# Nanobody variants against a SnoaL-like polyketide cyclase

The target is a SnoaL-like polyketide cyclase from the Terrabacteria group: MKQRVTQMRPLMSDLNFSIEVGPIVDGDLVVVRWAATGHYGGGVPGAAAPGGTAVLFHGTDLLRVADHLIVEYWLNADSLSLMTQLQVGAG

The starting binder is a nanobody (VHH): QLQLVESGGGLVQAGGSMRLSCAASGSISNKYMGWHRQAPGKQRELVAAILGDVKLYDDSVKGRFTISRDNTKNTVYLQMNSLKVEDTAVYYCARLGPIGNYLPSYWGQGTQVTVSS

Here is the predicted structure of the unmutated complex.
Amino acid sequence: MKQRVTQMRPLMSDLNFSIEVGPIVDGDLVVVRWAATGHYGGGVPGAAAPGGTAVLFHGTDLLRVADHLIVEYWLNADSLSLMTQLQVGAG
Amino acid sequence: QLQLVESGGGLVQAGGSMRLSCAASGSISNKYMGWHRQAPGKQRELVAAILGDVKLYDDSVKGRFTISRDNTKNTVYLQMNSLKVEDTAVYYCARLGPIGNYLPSYWGQGTQVTVSS
């Protein structure tokens, strides 16, 4: 693992990640589509949504794996959908 | 809300083996699960992850540690072999967000592993 993990508290206390599709494995590539659900706890700059607003957003992990090690990693998340739900830039 | 309880830690001599268990209060079959550890004065680091049937390891433990799970018991395991003094840490079971830049959503209370020389 080349990633660093912090002890930072999550922005959503009940955040739940689930695998919707995958893992899809082809050669050295692993793809997982996931969904994330939770309730907004506040603290996102520019967000007009109140605390407690329910959110659902999706993303995809694309990993290149060699010998059980992640050697490359791409994350795509539907951040626009999330920001829309939190009413960032509403108006 | 998923609850995670770790067990199996303790004192072990270098070169020895130990198996940690993490009991989850709900289904883990479609979750990213992992183990983190935190040595004294260090930041918590991801040690191993399991995504469906895909197992991933930090380079420092590859070949020595094995992550596994039993979905019928909602339990995640970490088998640690060929233990070294530098493996001494509190080990936390976690439900993971996406691998990479996301923080884990839930932590257990941790279980101490101490490796003596």

The site lies mostly on the target's strands, where nonpolar residues such as Phe17, Ile19, Val32, Leu63 and Ile70 mix with polar Asn16, Ser18 and Asp61. Target loops add Pro23, Asp67 and His68. Numbering is sequential along each chain and follows no antibody scheme. All structures here are models, and all effects on binding are computed from them rather than measured.

## Y57F

Binder Tyr57 in CDR2 rests against target His68, and their backbones share a hydrogen bond. What does phenylalanine do here?

Predicted affinity holds about steady, and the starting design remains the running best. Phe57 keeps both interactions, which suggests that the hydroxyl contributes little.

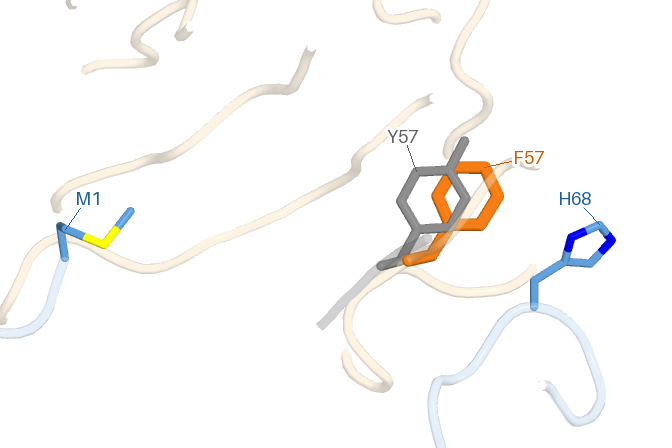
Y57F is shown with the old side chain in gray, the new one in orange, and target Met1 and His68 in blue. These views use one predicted model apiece and draw its polar contacts as dashes; the text follows the consensus of the predictions, so the two can differ.

## Y106V

Binder Tyr106 in CDR3 only grazes target Asp14 and Leu15. How does the smaller valine fare?

Predicted affinity rises, making this variant the running best. Val106 has no consistent contact with the target, so the contacts do not explain the gain.

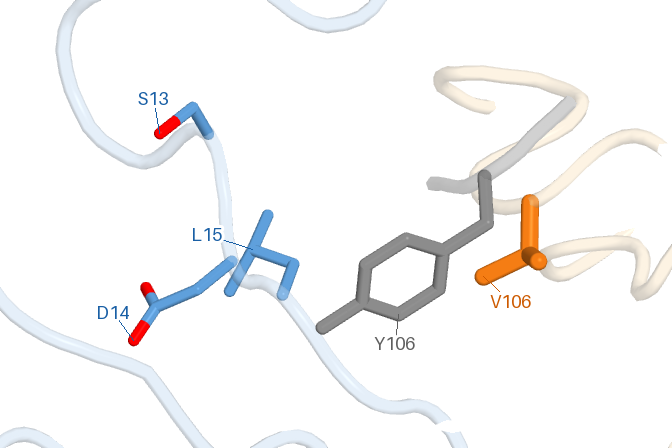
Y106V is shown with target Ser13, Asp14 and Leu15.

## K55P

The backbone of binder Lys55 in CDR2 hydrogen-bonds to target His68. What happens with proline in its place?

The variant is more likely to bind, by the model, and K55P is carried forward. Pro55 retains the bond, and its ring may help by holding the loop in a suitable shape.

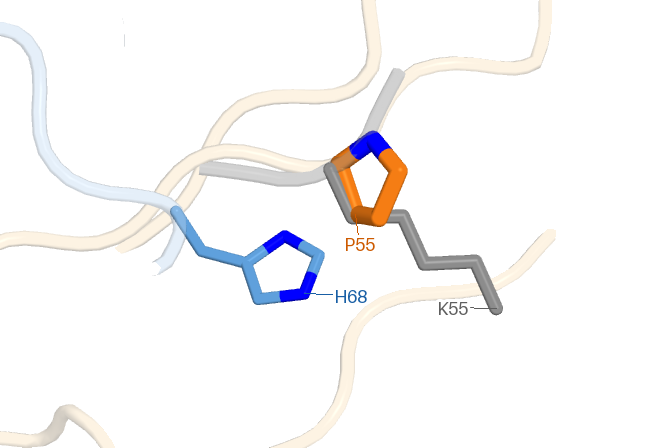
K55P is shown with target His68.

## N30Y

Binder Asn30 in CDR1 forms a backbone-to-backbone hydrogen bond with target Ile19. What if it becomes tyrosine?

Predicted affinity falls sharply, so Asn30 stays. The model cannot place this variant reliably. Asparagine may support a backbone shape that tyrosine disfavors, or the ring may lack room.

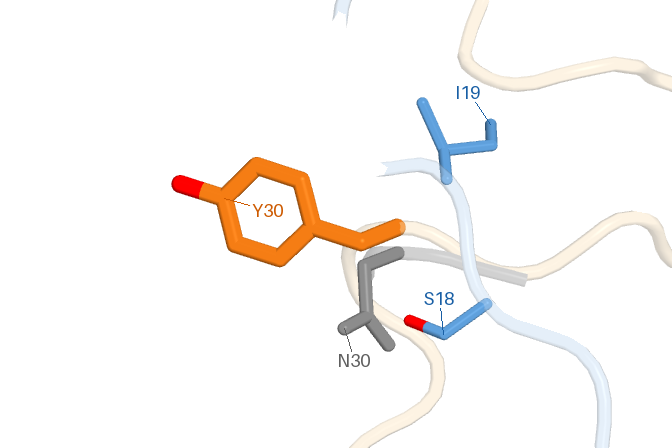
N30Y is shown with target Ser18 and Ile19.

## Y32R and Y102F

Binder Tyr32 in CDR1 lies against target Ile19, Val32 and Asp61 and hydrogen-bonds to that aspartate. Binder Tyr102 in CDR3 makes no lasting contact. What do arginine at 32 and phenylalanine at 102 do together?

By the model, binding becomes far less likely, and the pair is dropped. No dependable bound arrangement emerges. Arginine could pair with Asp61 but probably suits the nonpolar neighbors poorly, though this variant cannot separate the two substitutions.

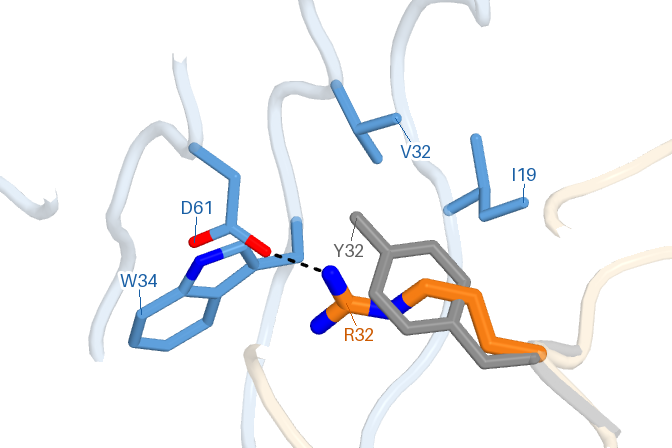
Y32R is shown with target Ile19, Val32, Trp34 and Asp61.

## Y32W

Given binder Tyr32's contacts with target Ile19, Val32 and Asp61, how does another aromatic residue, tryptophan, compare?

Predicted affinity falls steeply, and tyrosine is retained. Again the binder's placement is uncertain. The spot seems to need both tyrosine's size and its hydroxyl, a combination that neither tryptophan nor arginine offers.

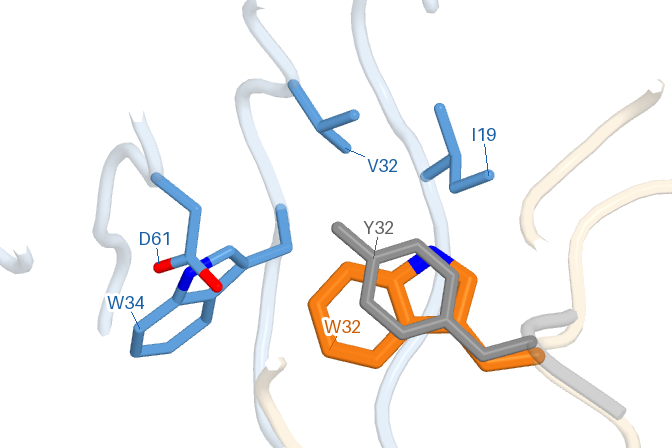
Y32W is shown with target Ile19, Val32, Trp34 and Asp61.

## K31R and R95Y

Binder Lys31 in CDR1 hydrogen-bonds to target Asn16, Ser18 and the Phe17 backbone. Binder Arg95 in CDR3 leans on Asn16 and hydrogen-bonds to it. What follows from arginine at 31 and tyrosine at 95?

The variant is less likely to bind, by the model, so the running best stands. Arg31 keeps only the bond to Phe17, Tyr95 has no stable contact, and binder Asp59 leaves target Leu69. The lost hydrogen bonds are a plausible cause, but neither substitution can be singled out.

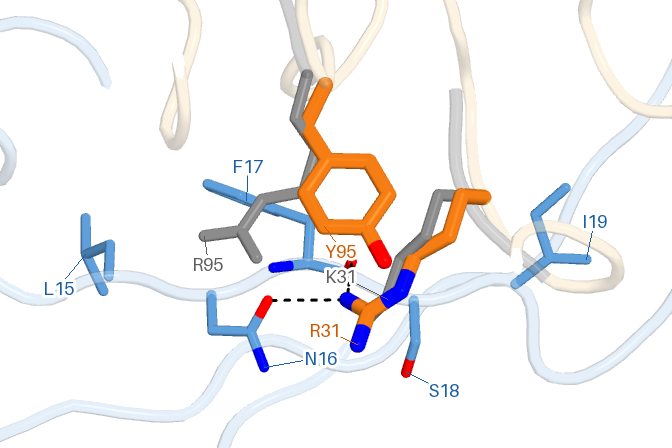
K31R and R95Y are shown with target Leu15 through Ile19.

## G52V

Binder Gly52 in CDR2 brushes target Ile19 and Pro23. What comes of giving it a valine side chain?

There is a large fall in predicted affinity, and glycine stays. The model finds no convincing way to seat the variant. A branched side chain may crowd this spot or strain the turn.

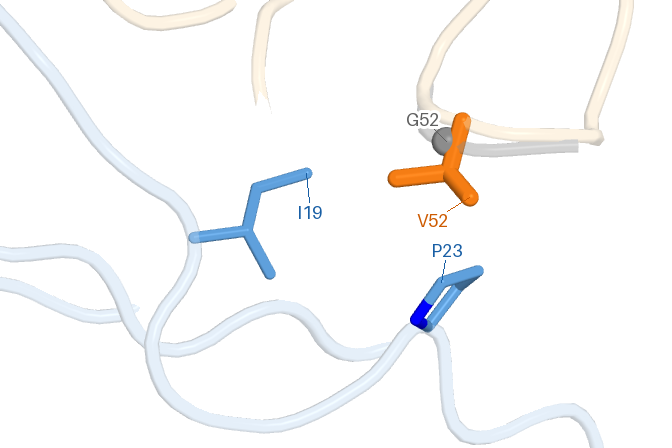
G52V is shown with target Ile19 and Pro23.

## P55T

Binder Pro55 holds target His68 through a backbone hydrogen bond. How does threonine perform in this part of CDR2?

Predicted affinity falls a long way, so proline is kept. Thr55 preserves the bond and adds another to His68, but binder Asp59 and Ile99 lose their respective contacts with target Leu69 and Tyr73. As with lysine, the comparison suggests that proline's restraint on the loop matters more than a polar side chain.

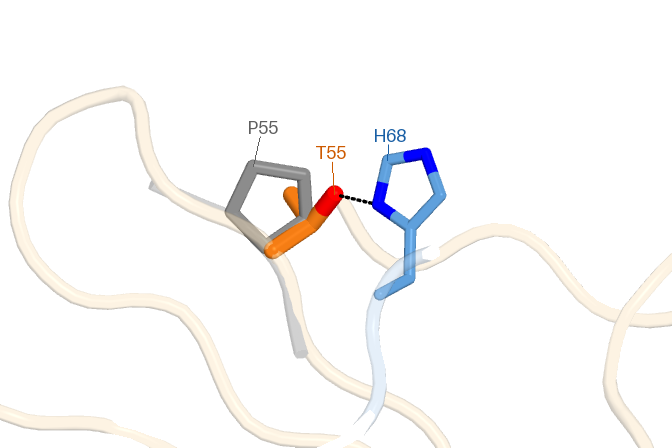
P55T is shown with target His68.

## G97S

Binder Gly97 in CDR3 just reaches target Phe17. What does serine change?

Predicted affinity is essentially unchanged, and the substitution is not adopted. Binder Ser97 and Ile99 now press on Phe17, binder Pro55 rests on target His68, and the binder's Pro98 backbone bonds to target Tyr73. However, Ile99 gives up its bond to target Asp61 and its packing against Leu63 and Tyr73. The gains and losses appear to cancel.

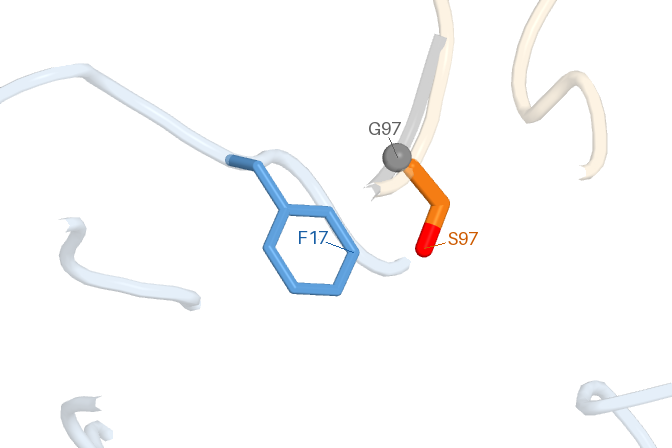
G97S is shown with target Phe17.

## L103N

Binder Leu103 in CDR3 sits against target Arg9. What is the effect of polar asparagine?

The model makes this variant more likely to bind, and it becomes the running best. Asn103 has no persistent target contact, while binder Pro98 gains one with target Leu75. The loop may settle better once released from Arg9.

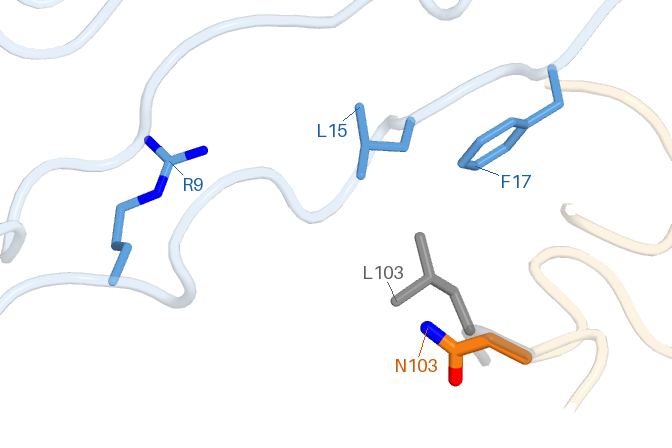
L103N is shown with target Arg9, Leu15 and Phe17.

## V54I and L56Y

In CDR2, binder Val54 nestles against target Pro23 and Val30, and binder Leu56 against target Val65, His68 and Ile70. What if they become isoleucine and tyrosine, respectively?

Predicted affinity falls heavily, and neither is kept. Ile54 only skims target Pro23, Val25 and Val30, and Tyr56 retains just Ile70. Binder Pro55 loses its bond to His68 and binder Ile99 its packing against target Asp61, although binder Asn101 reaches target Leu75. Added bulk at either position, or both, may lift CDR2 off the surface.

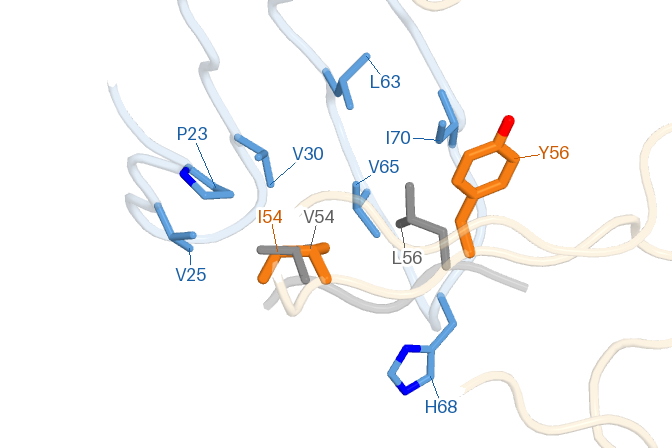
V54I and L56Y are shown with target residues including Pro23, Val30, Val65, His68 and Ile70.

## K31Y

Binder Lys31 donates hydrogen bonds to target Asn16, Ser18 and the Phe17 backbone. How does the design respond to tyrosine there?

It is much less likely to bind, by the model, so lysine remains. No trustworthy complex is predicted. Lysine's flexible chain and compact amino group probably reach these clustered partners in a way that a rigid ring cannot.

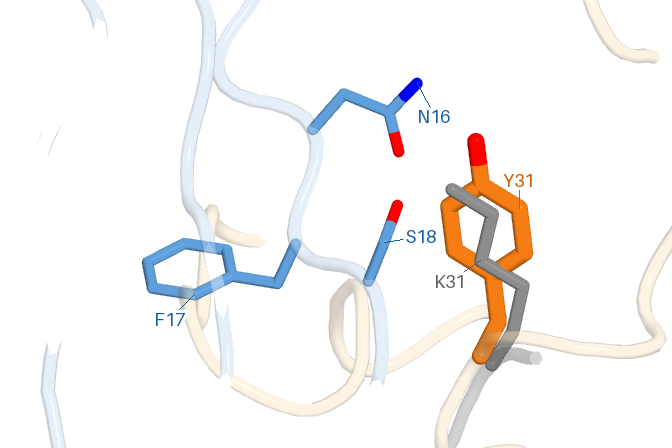
K31Y is laid onto the earlier design's pose, with target Asn16, Phe17 and Ser18.

## D53V

Binder Asp53 in CDR2 makes only glancing contact with target Pro23. What results from a nonpolar valine?

Predicted affinity falls sharply, leaving the running best in place. Val53 still only grazes Pro23, while binder Ile99 gains contact with target Ile70 and binder Ser105 bonds to the target's Leu15 backbone. These contacts do not explain the loss; aspartate may simply suit the loop's turn better.

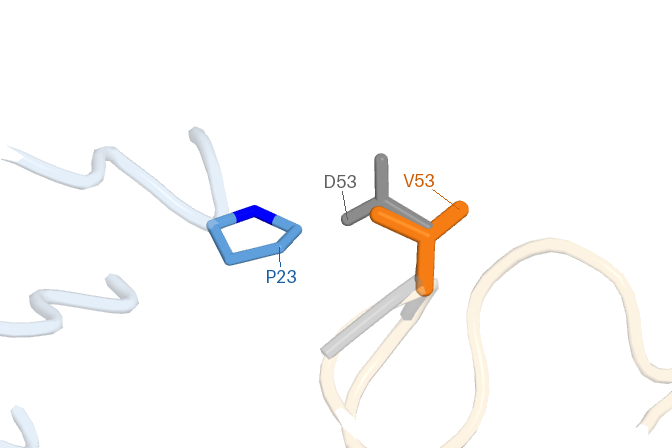
D53V is shown with target Pro23.

## I99F

Binder Ile99 in CDR3 fits against target Asp61, Leu63 and Tyr73, and its backbone hydrogen-bonds to Asp61. How does phenylalanine compare?

Binding is less likely, by the model, and isoleucine is retained. Phe99 keeps the backbone bond and the Leu63 contact and reaches target Ile70, but no longer lies against Asp61 or Tyr73. A flat ring seems to match this surface less well than a branched chain.

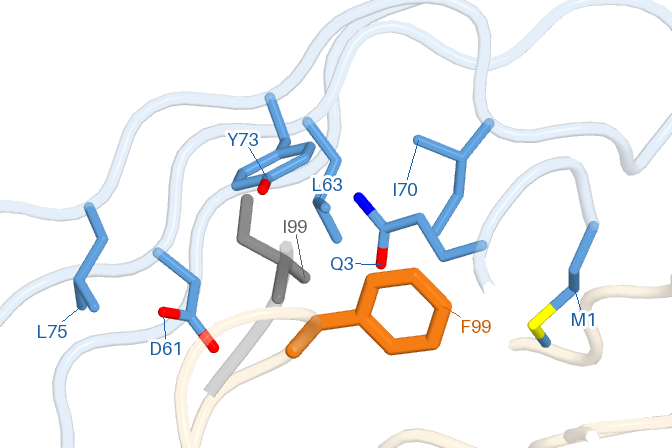
I99F is shown with target residues including Asp61, Leu63, Ile70 and Tyr73.

## Y102F and S105D

In CDR3, binder Tyr102 now lightly touches target Ile70, and binder Ser105 brushes target Leu15. What happens with phenylalanine at 102 and aspartate at 105?

Predicted affinity rises, and both are carried forward. Phe102 settles onto Ile70, while Asp105 skims target Leu15, Asn16 and Phe17. Binder Leu51 and Ile99 gain contacts with target Leu63 and Leu75, respectively, and binder Arg95 stops leaning on Asn16. Better nonpolar packing may explain the rise, though neither substitution is tested alone. The result also points to Y32R as the likelier cause of the earlier pair's loss.

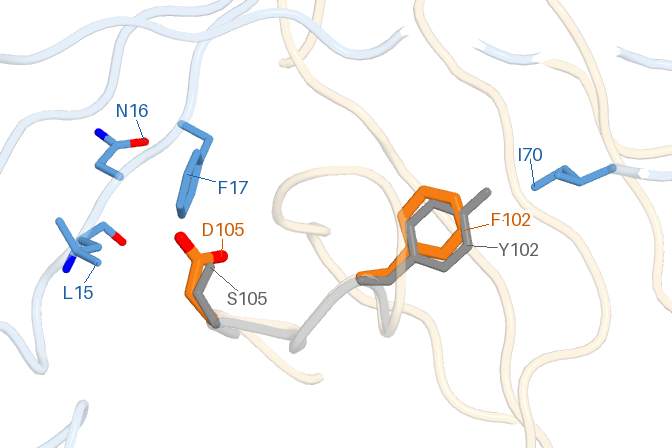
Y102F and S105D are shown with target Leu15, Asn16, Phe17 and Ile70.

## K55P, Y102F, L103N, S105D and Y106V together

The best design overall carries these five substitutions and is far more likely to bind than the start, by the model. Its interface is predicted with confidence.

Its sequence is: QLQLVESGGGLVQAGGSMRLSCAASGSISNKYMGWHRQAPGKQRELVAAILGDVPLYDDSVKGRFTISRDNTKNTVYLQMNSLKVEDTAVYYCARLGPIGNFNPDVWGQGTQVTVSS

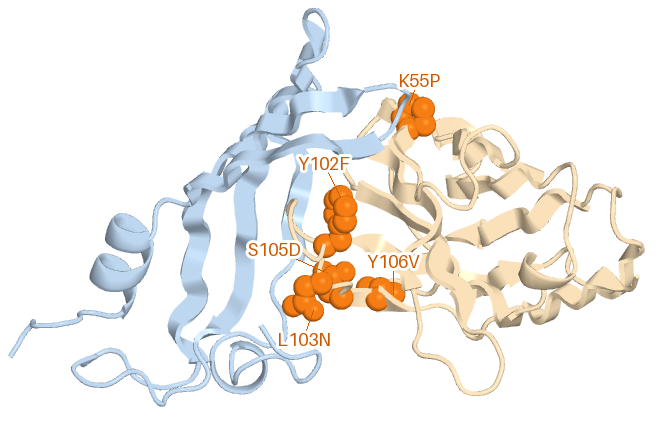
The whole final complex is shown with the target in pale blue, the binder in pale orange, and side chains that differ from the start as orange spheres.

## What does this target want from a binder?

In CDR1, the predictions favor Asn30 for backbone pairing with target Ile19, Lys31 for hydrogen bonds to target Asn16 through Ser18, and Tyr32 to cover target Ile19 and Val32 while bonding to Asp61.

In CDR2, they favor Gly52, Asp53 and Pro55, probably for loop shape, with modest aliphatic side chains at 54 and 56. The backbones at 55 and 57 hold target His68, and either tyrosine or phenylalanine serves at 57. The binder's framework residues Asp59 and Lys62 add contact with target Leu69.

In CDR3, the favored design offers nonpolar side chains: Pro98 for target Phe17, Trp34 and Leu75, Ile99 for target Leu63, Tyr73 and Leu75, and Phe102 for target Ile70. Binder Asn103 and Val106 are preferred even without lasting contacts.

The predictions argue against aromatic rings at binder positions 30, 31 and 99, tryptophan and probably arginine at 32, valine at 52 or 53, and threonine at 55. They also disfavor combining K31R with R95Y and enlarging 54 and 56 together.